# Covering an exposed hydrophobic surface on ribosomal protein uS8

Nonpolar side chains spread across strands and loops are hard to cover. A binder must match their contours closely enough to exclude water, while accommodating the backbone polar groups and charges around them. This was the problem posed by the site chosen on the eukaryotic small ribosomal subunit protein uS8.

Target sequence: MVRMNVLADALKSINNAEKRGKRQVLIRPCSKVIVRFLTVMMKHGYIGEFEIIDDHRAGKIVVNLTGRLNKCGVISPRFDVQLKDLEKWQNNLFPSRQFGFIVLTTSAGIMDHEEARRKHTGGKILGFFF

Starting minibinder, 93 residues: DDDDDDDDDDEFFLRLQQTLQRLAFPIVIVFGEEFDKDPNNAKAEEIVIEILSQIIKQILEDDDDADEEEREILKEIAKKYAKKAFAEFRRAQ

Predicted structure:
């Protein structure tokens, strides 16, 4: 079973639905990786709320779309990354933070690169959205 | 960018440039510690270029028509923005 294909397929469905101007998209199957990736996007307002539907199988997710998302996708392979001492770099540079996000999988969970920096945790690159 | 001087209003390409310019920096920060240990760390630079190349390909929505010539163009674009991001990273030190 190729777990990256399931996430990649889910993100492709979202891209297609956004491009077509749909207000909702159905994702199947439901997996923890997909749910957590969607949670990161929702926290930044790139998608709306989503609902997990238990169909006594692999599950489904109904995602509300806002029209803000330009593209989301996976990066393969999951390159190892370390995020240390980021206060030095953080934001001498900022304030234009409204671009895109790198999504990481870490021992503390799936999160964007800004949250990983704040938690001083490293991990592996999972994907992106903008 | 000089290539956009002819008033090209293909907002897709403009958005691509802005996105790459901004996404490259978070990726470079991620590898900054390895670069500080060894400024000639070519492996870190190769990984950044590969990640940017994948993002570019997905943004362009090229399905699988990426021939050898298209891959070279994507690599050159990725190199351009990786260099810019590393230069900005060094200046912030």
């Amino acid at each position: 079973m190729v777990r990256m294909n399931v996430l990649a397929d889910a993100l492709k469905s979202i891209n297609n639905a956004e491009k077509r101007g749909k207000r909702q998209v159905l994702i199947r199957p439901c997996s923890k990786v997909i749910v957590r990736f969607l949670t990161v996007m929702m926290k930044h307002g790139y998608i709306g709320e989503f609902e997990i539907i238990d169909d006594h199988r692999a599950g489904k997710i109904v995602v509300n779309l806002t029209g803000r998302l330009n593209k989301c996708g996976v990066i393969s392979p999951r390159f190892d990354v370390q995020l240390k001492d980021l206060e030095k770099w953080q934001n001498n540079l900022f304030p234009s933070r409204q671009f895109g996000f790198i999504v990481l999988t870490t021992s503390a969970g799936i999160m964007d690169h800004e949250e990983a920096r704040r938690k001083h945790t490293g991990g592996k690159i999972l994907g992106f959205f903008f | 960018d000089d290539d956009d001087d002819d008033d090209d209003d293909d907002e897709f390409f403009l958005r691509l440039q802005q996105t790459l310019q901004r996404l490259a920096f978070p990726i470079v920060i991620v590898f900054g510690e390895e670069f500080d240990k060894d400024p000639n760390n070519a492996k870190a630079e190769e990984i950044v270029i590969e990640i940017l190349s994948q993002i570019i390909k997905q943004i362009l929505e090229d399905d699988d028509d990426a021939d050898e010539e298209e891959r070279e163009i994507l690599k050159e674009i990725a190199k351009k923005y990786a260099k810019k991001a590393f230069a900005e990273f060094r200046r912030a030190q």

All structures and outcomes here reflect how a structure prediction model saw the interface, and none was measured in a laboratory.

Initially, binder helix 1 lay across target residues including Val81, Ile102 and Phe130. Helix 2 followed target Ile75, Phe79 and Phe128, and helix 3 reached target Trp89 and Leu93. Each design introduced substitutions into the current lead, the best binder so far, and was compared with it.

## Design 1

Arg22Lys, Glu61Gln and Phe89Leu together left predicted binding essentially unchanged, so the starting binder remained the lead. Lys22 still rested against target Phe99, and Leu89 against target Trp89. Neutralizing loop residue 61 removed salt bridges to target Lys19 and Lys71, which suggested that these were dispensable or their loss was offset.

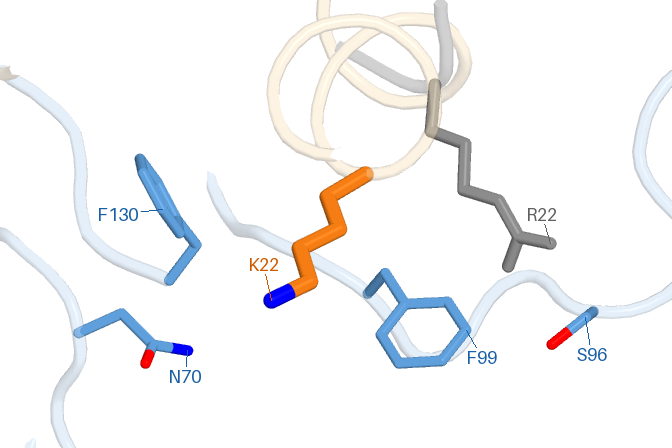
Arg22Lys near target Phe99 and Phe130, with the old side chain gray, the new one orange and target residues blue. The close-ups each come from a single predicted structure, whose polar contacts are dashed; some don't hold up in repeat predictions, and the text doesn't count them.

## Design 2

Val30Leu, in helix 1, was predicted to boost binding and gave a new lead. Valine had touched target Val81 and Leu83. Leucine, one carbon longer, kept those neighbors and reached target Ile102, Leu104 and Ile125, while binder Ile29 met target Phe94. The extra length probably filled a hydrophobic hollow that valine had only partly occupied.

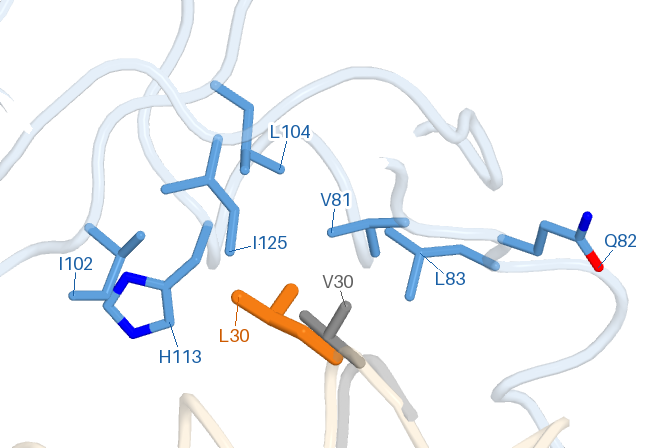
Val30Leu among target Val81, Leu83, Ile102, Leu104 and Ile125.

## Design 3

The predicted effect of Arg22Asn, Pro26Ile and Asp36Leu was positive, and all were carried forward. Pro26 had touched target His113, whereas isoleucine also covered target Phe94 and Ile102 and restored a backbone NH to helix 1. Asn22 replaced side-chain packing with a hydrogen bond to the backbone of target Phe99. Leu36 stayed against target Trp89 but gave up a salt bridge to target Lys88. Greater burial at position 26 was a plausible contributor, though it was not tested alone.

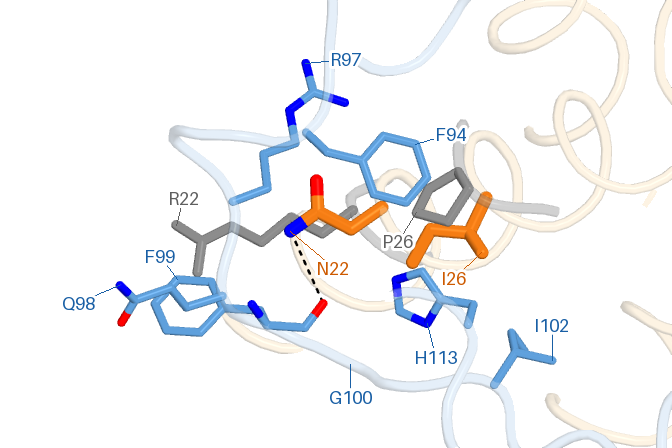
Pro26Ile and Arg22Asn beside target Phe94, Phe99, Ile102 and His113.

## Design 4

Gln18Arg, Phe25Arg and Glu33Ala, all in helix 1, were predicted to boost binding, and this design became the current lead. Glu33 had formed a salt bridge with target Lys88 and touched target Trp89, but also sat near the like charge of target Asp85. Alanine merely grazed target Gln82. Arg25 gave up phenylalanine's contact with target Leu93 and brushed target Pro95, while position 18 remained without a stable partner. Relief of repulsion may have helped this very acidic binder, since added packing could not explain the gain.

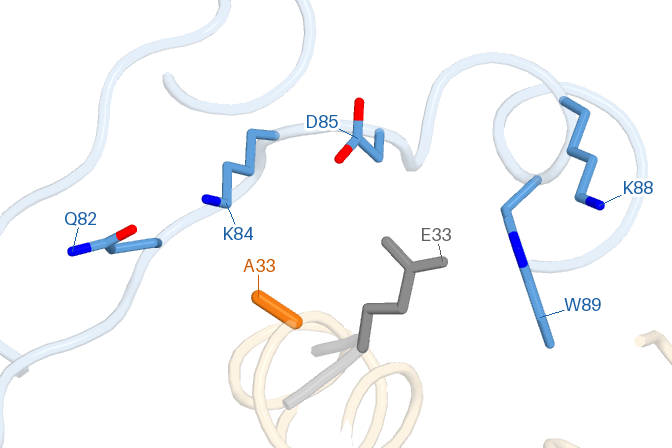
Glu33Ala near target Gln82, Asp85, Lys88 and Trp89.

## Design 5

Phe89Leu, now on its own, had a negative predicted effect and was not kept. In the current lead, this helix 3 phenylalanine had no persistent target contact. Leucine reached target Trp89 and Leu93, and binder Phe31 met target Phe79, but binder Leu30 lost target Leu104. Gains at the edge may have come at the center's expense.

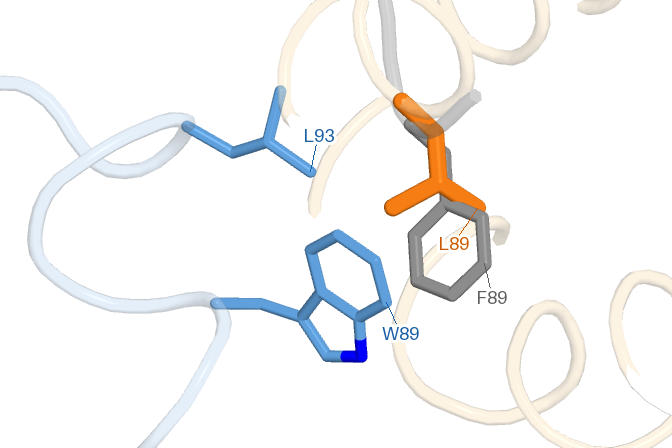
Phe89Leu beside target Trp89 and Leu93.

## Design 6

Leu30Ala, Phe31Leu and Ile55Trp were predicted to diminish binding sharply, and the lead stood. The model could not place this binder reliably, so its contacts could not be interpreted. In the lead, Leu30 had filled its hollow, Phe31 had covered target Val81 and Ile125, and Ile55 had met target Ile75 and Phe128. Shrinking helix 1 side chains while enlarging one on helix 2 plausibly spoiled the fit.

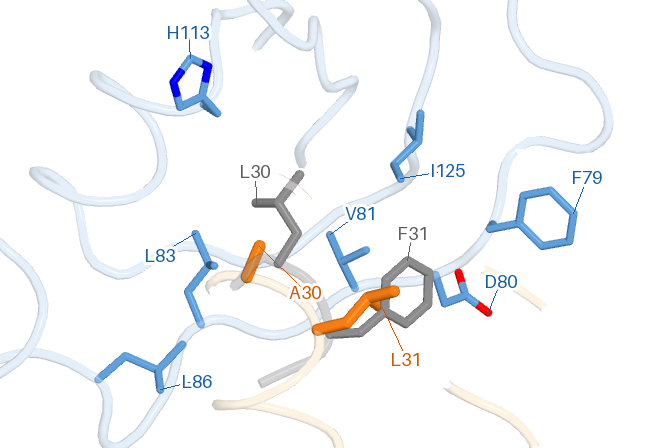
Leu30Ala and Phe31Leu, laid onto the earlier design's pose, near target Val81, Leu83 and Ile125.

## Design 7

For Ile51Trp, in helix 2, the predicted effect was strongly negative, and isoleucine was retained. It had bridged target Ile75 and Phe79. Tryptophan kept Ile75 but exchanged Phe79 for target Ile125. Meanwhile, binder Leu23, Leu30 and Phe31 lost target Phe130, Val81 and Ile125, respectively. The bulky indole apparently displaced helix 1.

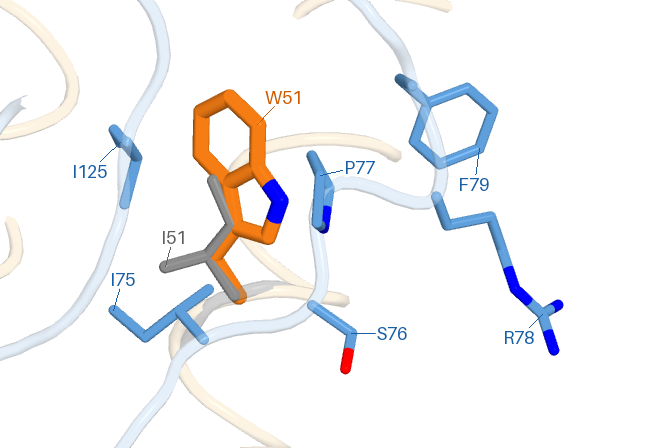
Ile51Trp among target Ile75, Phe79 and Ile125.

## Design 8

Ile47Lys, Ile59Val and Leu74Tyr were neutral overall for predicted binding and were not adopted. Lys47 preserved the contact with target Phe79, presumably through its aliphatic stem. Val59 kept target Phe130 and added target Lys71, while position 74 in helix 3 still had no lasting target contact. The ends of the helix 2 contact strip seemed tolerant.

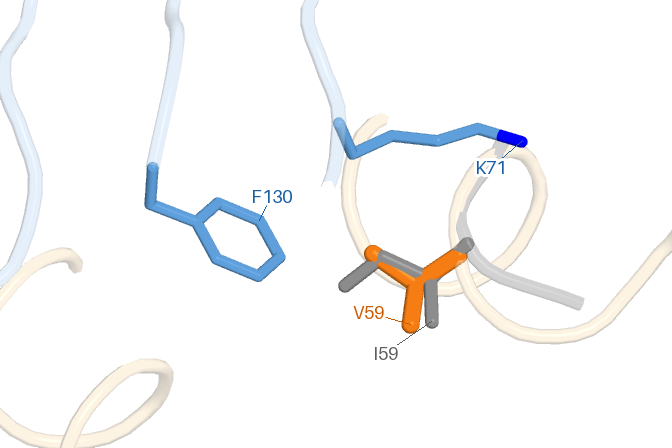
Ile59Val beside target Lys71 and Phe130.

## Design 9

Arg25Gln, Ile55Val and Asp63Phe were predicted to diminish binding, leaving the lead in place. Val55 still touched target Phe128 but no longer reached target Ile75, possibly leaving a gap beneath helix 2. Gln25 gained target Phe94. In the loop, Asp63 had brushed target Lys12, whereas phenylalanine found no stable partner.

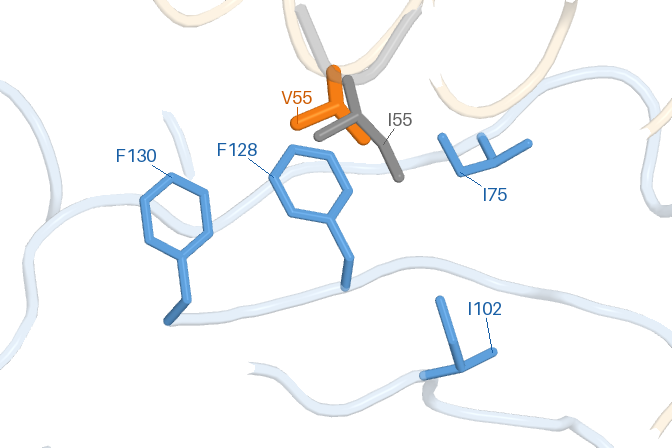
Ile55Val near target Ile75 and Phe128.

## Design 10

With Arg25Lys, Phe31Leu and Gln54Ile, the predicted effect was negative, and none was kept. Ile54 touched target Ile75 and Phe79 but could not reproduce glutamine's hydrogen bond to the backbone of target Ser76. Leu31 lost the aromatic ring's packing against target Val81 and Ile125, and Lys25 remained marginal. Either loss could have mattered, as could the separation of binder Leu23 from target Phe130.

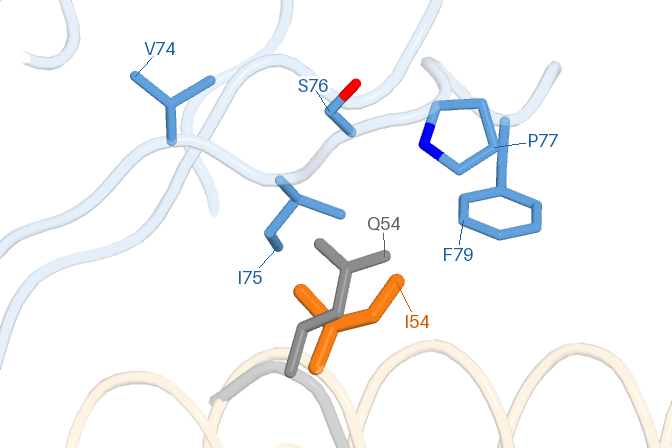
Gln54Ile beside target Ile75, Ser76 and Phe79.

## Design 11

Leu23Ile, Gln58Lys and Ile59Val were predicted to diminish binding and were set aside. Lys58 kept its main-chain hydrogen bond to target Lys71 and its contact with target Phe128, but lost glutamine's bond to the backbone of target Val74. Ile23 no longer reached target Ile102, and binder Leu30 lost target Leu104. Val59 still met target Phe130 and had been tolerated in design 8, making the other substitutions likelier causes.

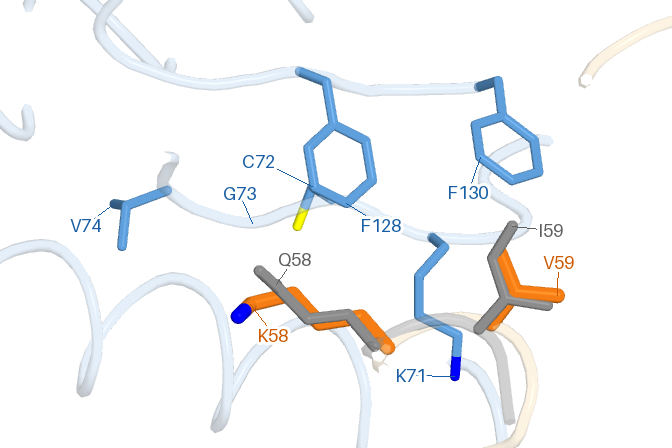
Gln58Lys and Ile59Val near target Lys71, Val74, Phe128 and Phe130.

## Design 12

A large negative effect was predicted for Leu30Tyr, Phe31Gly and Ala33Glu, so the lead was unchanged. Tyr30 touched target Leu83 and His113 and formed a main-chain hydrogen bond with the former, but abandoned target Val81, Ile102 and Leu104. Gly31 left target Val81 and Ile125 without their aromatic partner, and Glu33 lay against target Lys84. Binder Leu23 and Ile29 also lost packing, suggesting that helix 1 had shifted out of its seat.

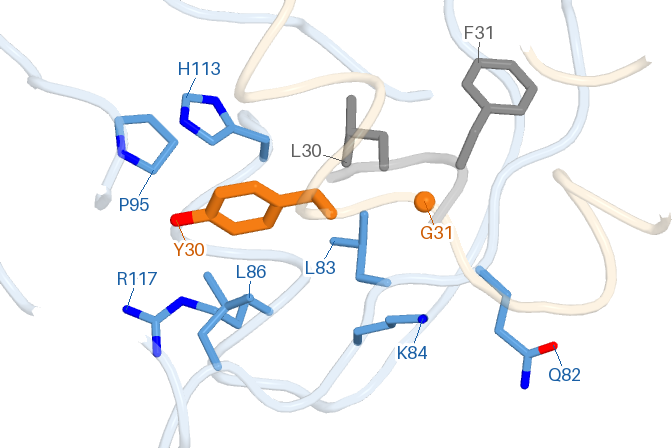
Leu30Tyr and Phe31Gly near target Gln82, Leu83, Lys84 and His113.

## Design 13

Leu16Phe made no appreciable difference to predicted binding and was not carried forward. Leucine at this helix 1 position had made no sustained target contact, whereas phenylalanine reached target Asn70 and Phe130. Binder Thr19, Leu23 and Ile59 already covered Phe130, so perhaps little remained to bury.

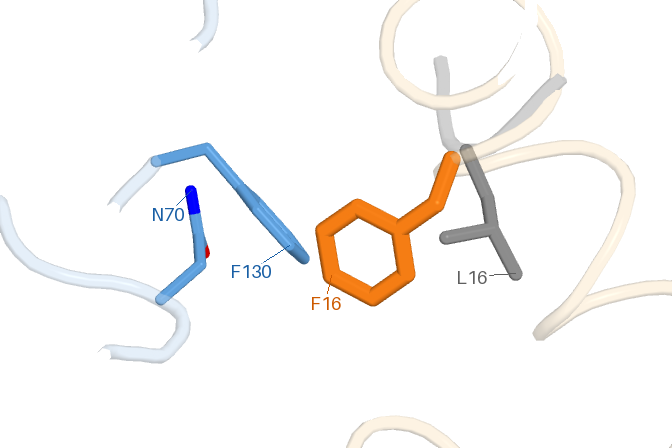
Leu16Phe beside target Asn70 and Phe130.

## Design 14

Gln54Arg, Phe89Ile and Gln93Leu had a negative predicted effect and did not replace the lead. Arg54 kept the hydrogen bond to the backbone of target Ser76 but left target Ile75. At the binder's C-terminal end, Ile89 met target Leu93 and Leu93 met target Trp89. Binder Phe31, however, lost target Ile125. As in design 5, peripheral gains seemed insufficient to offset central losses.

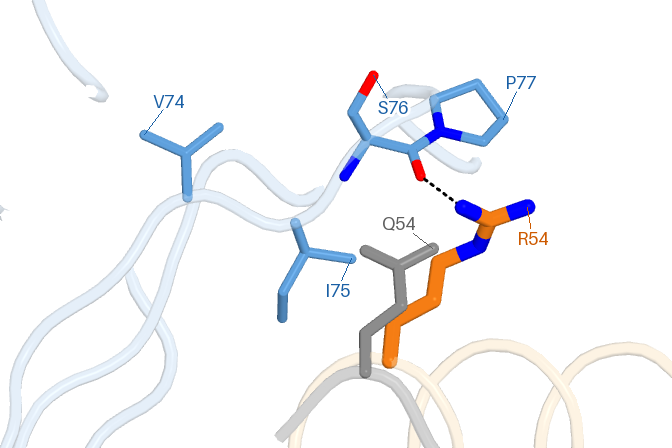
Gln54Arg near target Ile75 and Ser76.

## Design 15

Asn22Gln, Phe31Leu and Asp62Thr were predicted to diminish binding and were dropped. Asn22 only skimmed the target in the current lead, whereas glutamine lay along target Pro95, Gln98 and Phe99 and hydrogen-bonded to the backbone of target Arg97 and Phe99. Loop position 62 remained unengaged. As in design 10, Leu31 made only glancing contacts and binder Leu23 lost target Phe130, pointing to the missing ring as a likely liability.

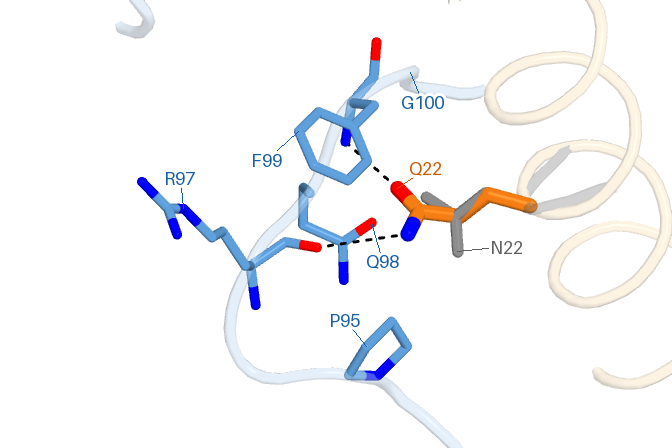
Asn22Gln along target Pro95, Arg97, Gln98 and Phe99.

## Design 16

The predicted effect of Ile26Leu, Ile47Thr and Gln93Asn was negative, and the lead was retained. Leu26 kept target Phe94, Ile102 and His113, Thr47 kept target Phe79, and Asn93 engaged target Trp89 more fully. These contacts offered little explanation, although binder Leu30 again lost target Leu104.

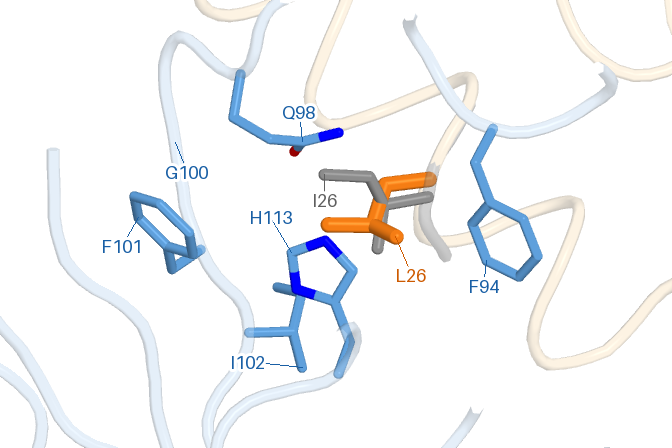
Ile26Leu among target Phe94, Ile102 and His113.

## Design 17

Glu50Ser, Ile51Met and Gln54Asn, all in helix 2, were predicted to diminish binding and were not adopted. Ser50 and Met51 both left target Phe79 for target Pro77, with methionine also reaching target Ile125. Asn54 preserved the hydrogen bond to the backbone of target Ser76 but lost target Ile75. Uncovering Phe79 may have been costly, and binder Leu23 also parted from target Phe130.

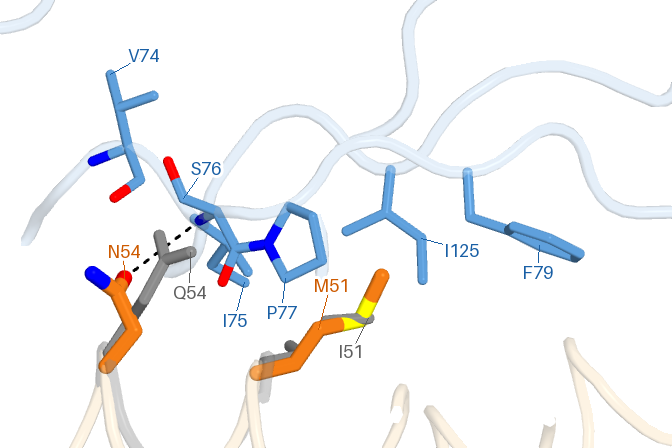
Ile51Met and Gln54Asn near target Ile75, Ser76, Pro77 and Phe79.

## Design 18

Thr19Ala, Asn22Arg and Gln58Val were predicted to diminish binding greatly, and none was kept. Ala19 still touched target Phe130, and Arg22 lay against target Phe99 and hydrogen-bonded to its backbone. Val58 retained target Phe128 but lost the hydrogen bonds to target Lys71 and Val74, while binder Leu30 lost target Leu104. A nonpolar side chain beside an unsatisfied strand edge was a plausible cause.

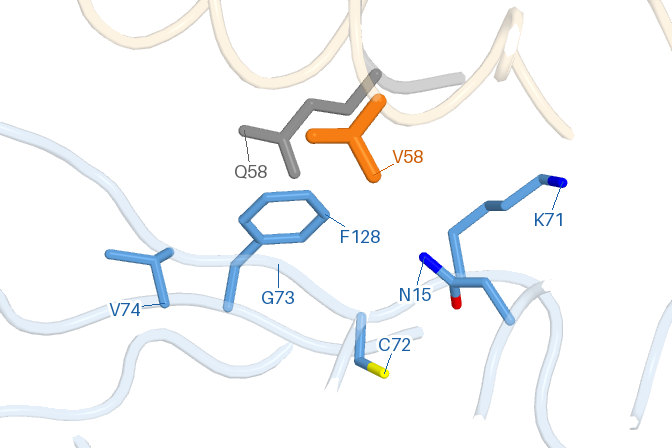
Gln58Val beside target Lys71, Val74 and Phe128.

## Design 19

For Leu23Met, Ile26Leu and Gly32Met, the predicted effect was negative, so the lead stood. Met23 kept target Ile102 but lost target Gly100 and Phe130, and Leu26 exchanged target Phe94 for Phe101. Met32 reached target Trp89, where glycine had only brushed target Leu86. Binder Leu30 lost target Leu83 and Leu104, suggesting that helix 1 sat less snugly.

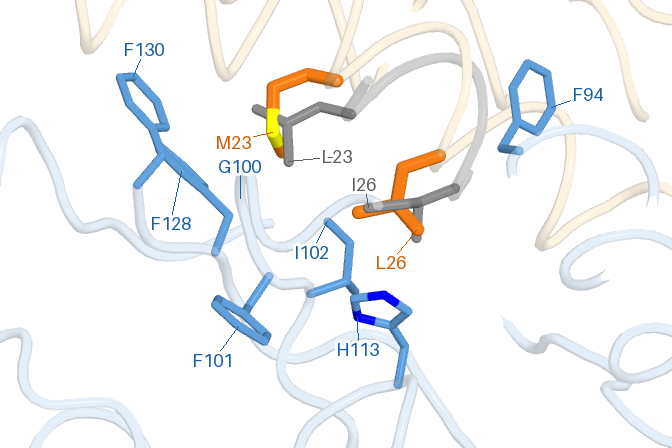
Ile26Leu and Leu23Met near target Phe94, Phe101, Ile102 and Phe130.

## The final binder

Design 4 was the best overall, with a confidently modelled interface and far better predicted binding than the start. It carried Gln18Arg, Arg22Asn, Phe25Arg, Pro26Ile, Val30Leu, Glu33Ala and Asp36Leu, all in helix 1.

Final sequence: DDDDDDDDDDEFFLRLQRTLQNLARIIVILFGAEFLKDPNNAKAEEIVIEILSQIIKQILEDDDDADEEEREILKEIAKKYAKKAFAEFRRAQ

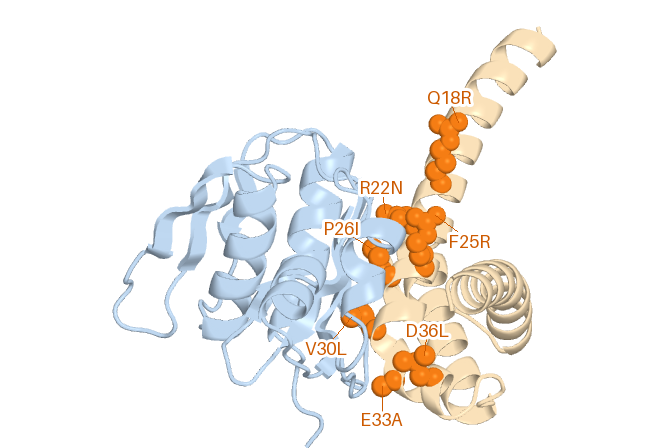
The final complex, with the target pale blue, the binder pale orange and side chains that differ from the start as orange spheres.

## What this target wants from a binder

The predictions favored closely fitted nonpolar side chains on helix 1. The clearest case, isolated by a single substitution, was leucine at binder position 30, reaching target Val81, Leu83, Ile102 and Leu104. Evidence from combined substitutions supported Leu23 against target Gly100, Ile102 and Phe130, Ile26 against target Phe94, Ile102 and His113, and aromatic Phe31 over target Val81 and Ile125.

On helix 2, they favored isoleucines at positions 51 and 55, covering target Ile75, Phe79 and Phe128. Glutamines at 54 and 58 appeared to suit the site by combining packing with hydrogen bonds to the backbone of target Ser76 and Val74. Binder positions 16, 47 and 59 seemed more permissive.

The predictions argued against tryptophan at position 51 and, less directly, against shrinking residues 30, 31 or 55, placing tyrosine at 30, removing the amide at 58, or setting an acidic side chain near target Asp85. Extra contacts at the rim, including target Trp89, brought no predicted benefit when central packing loosened.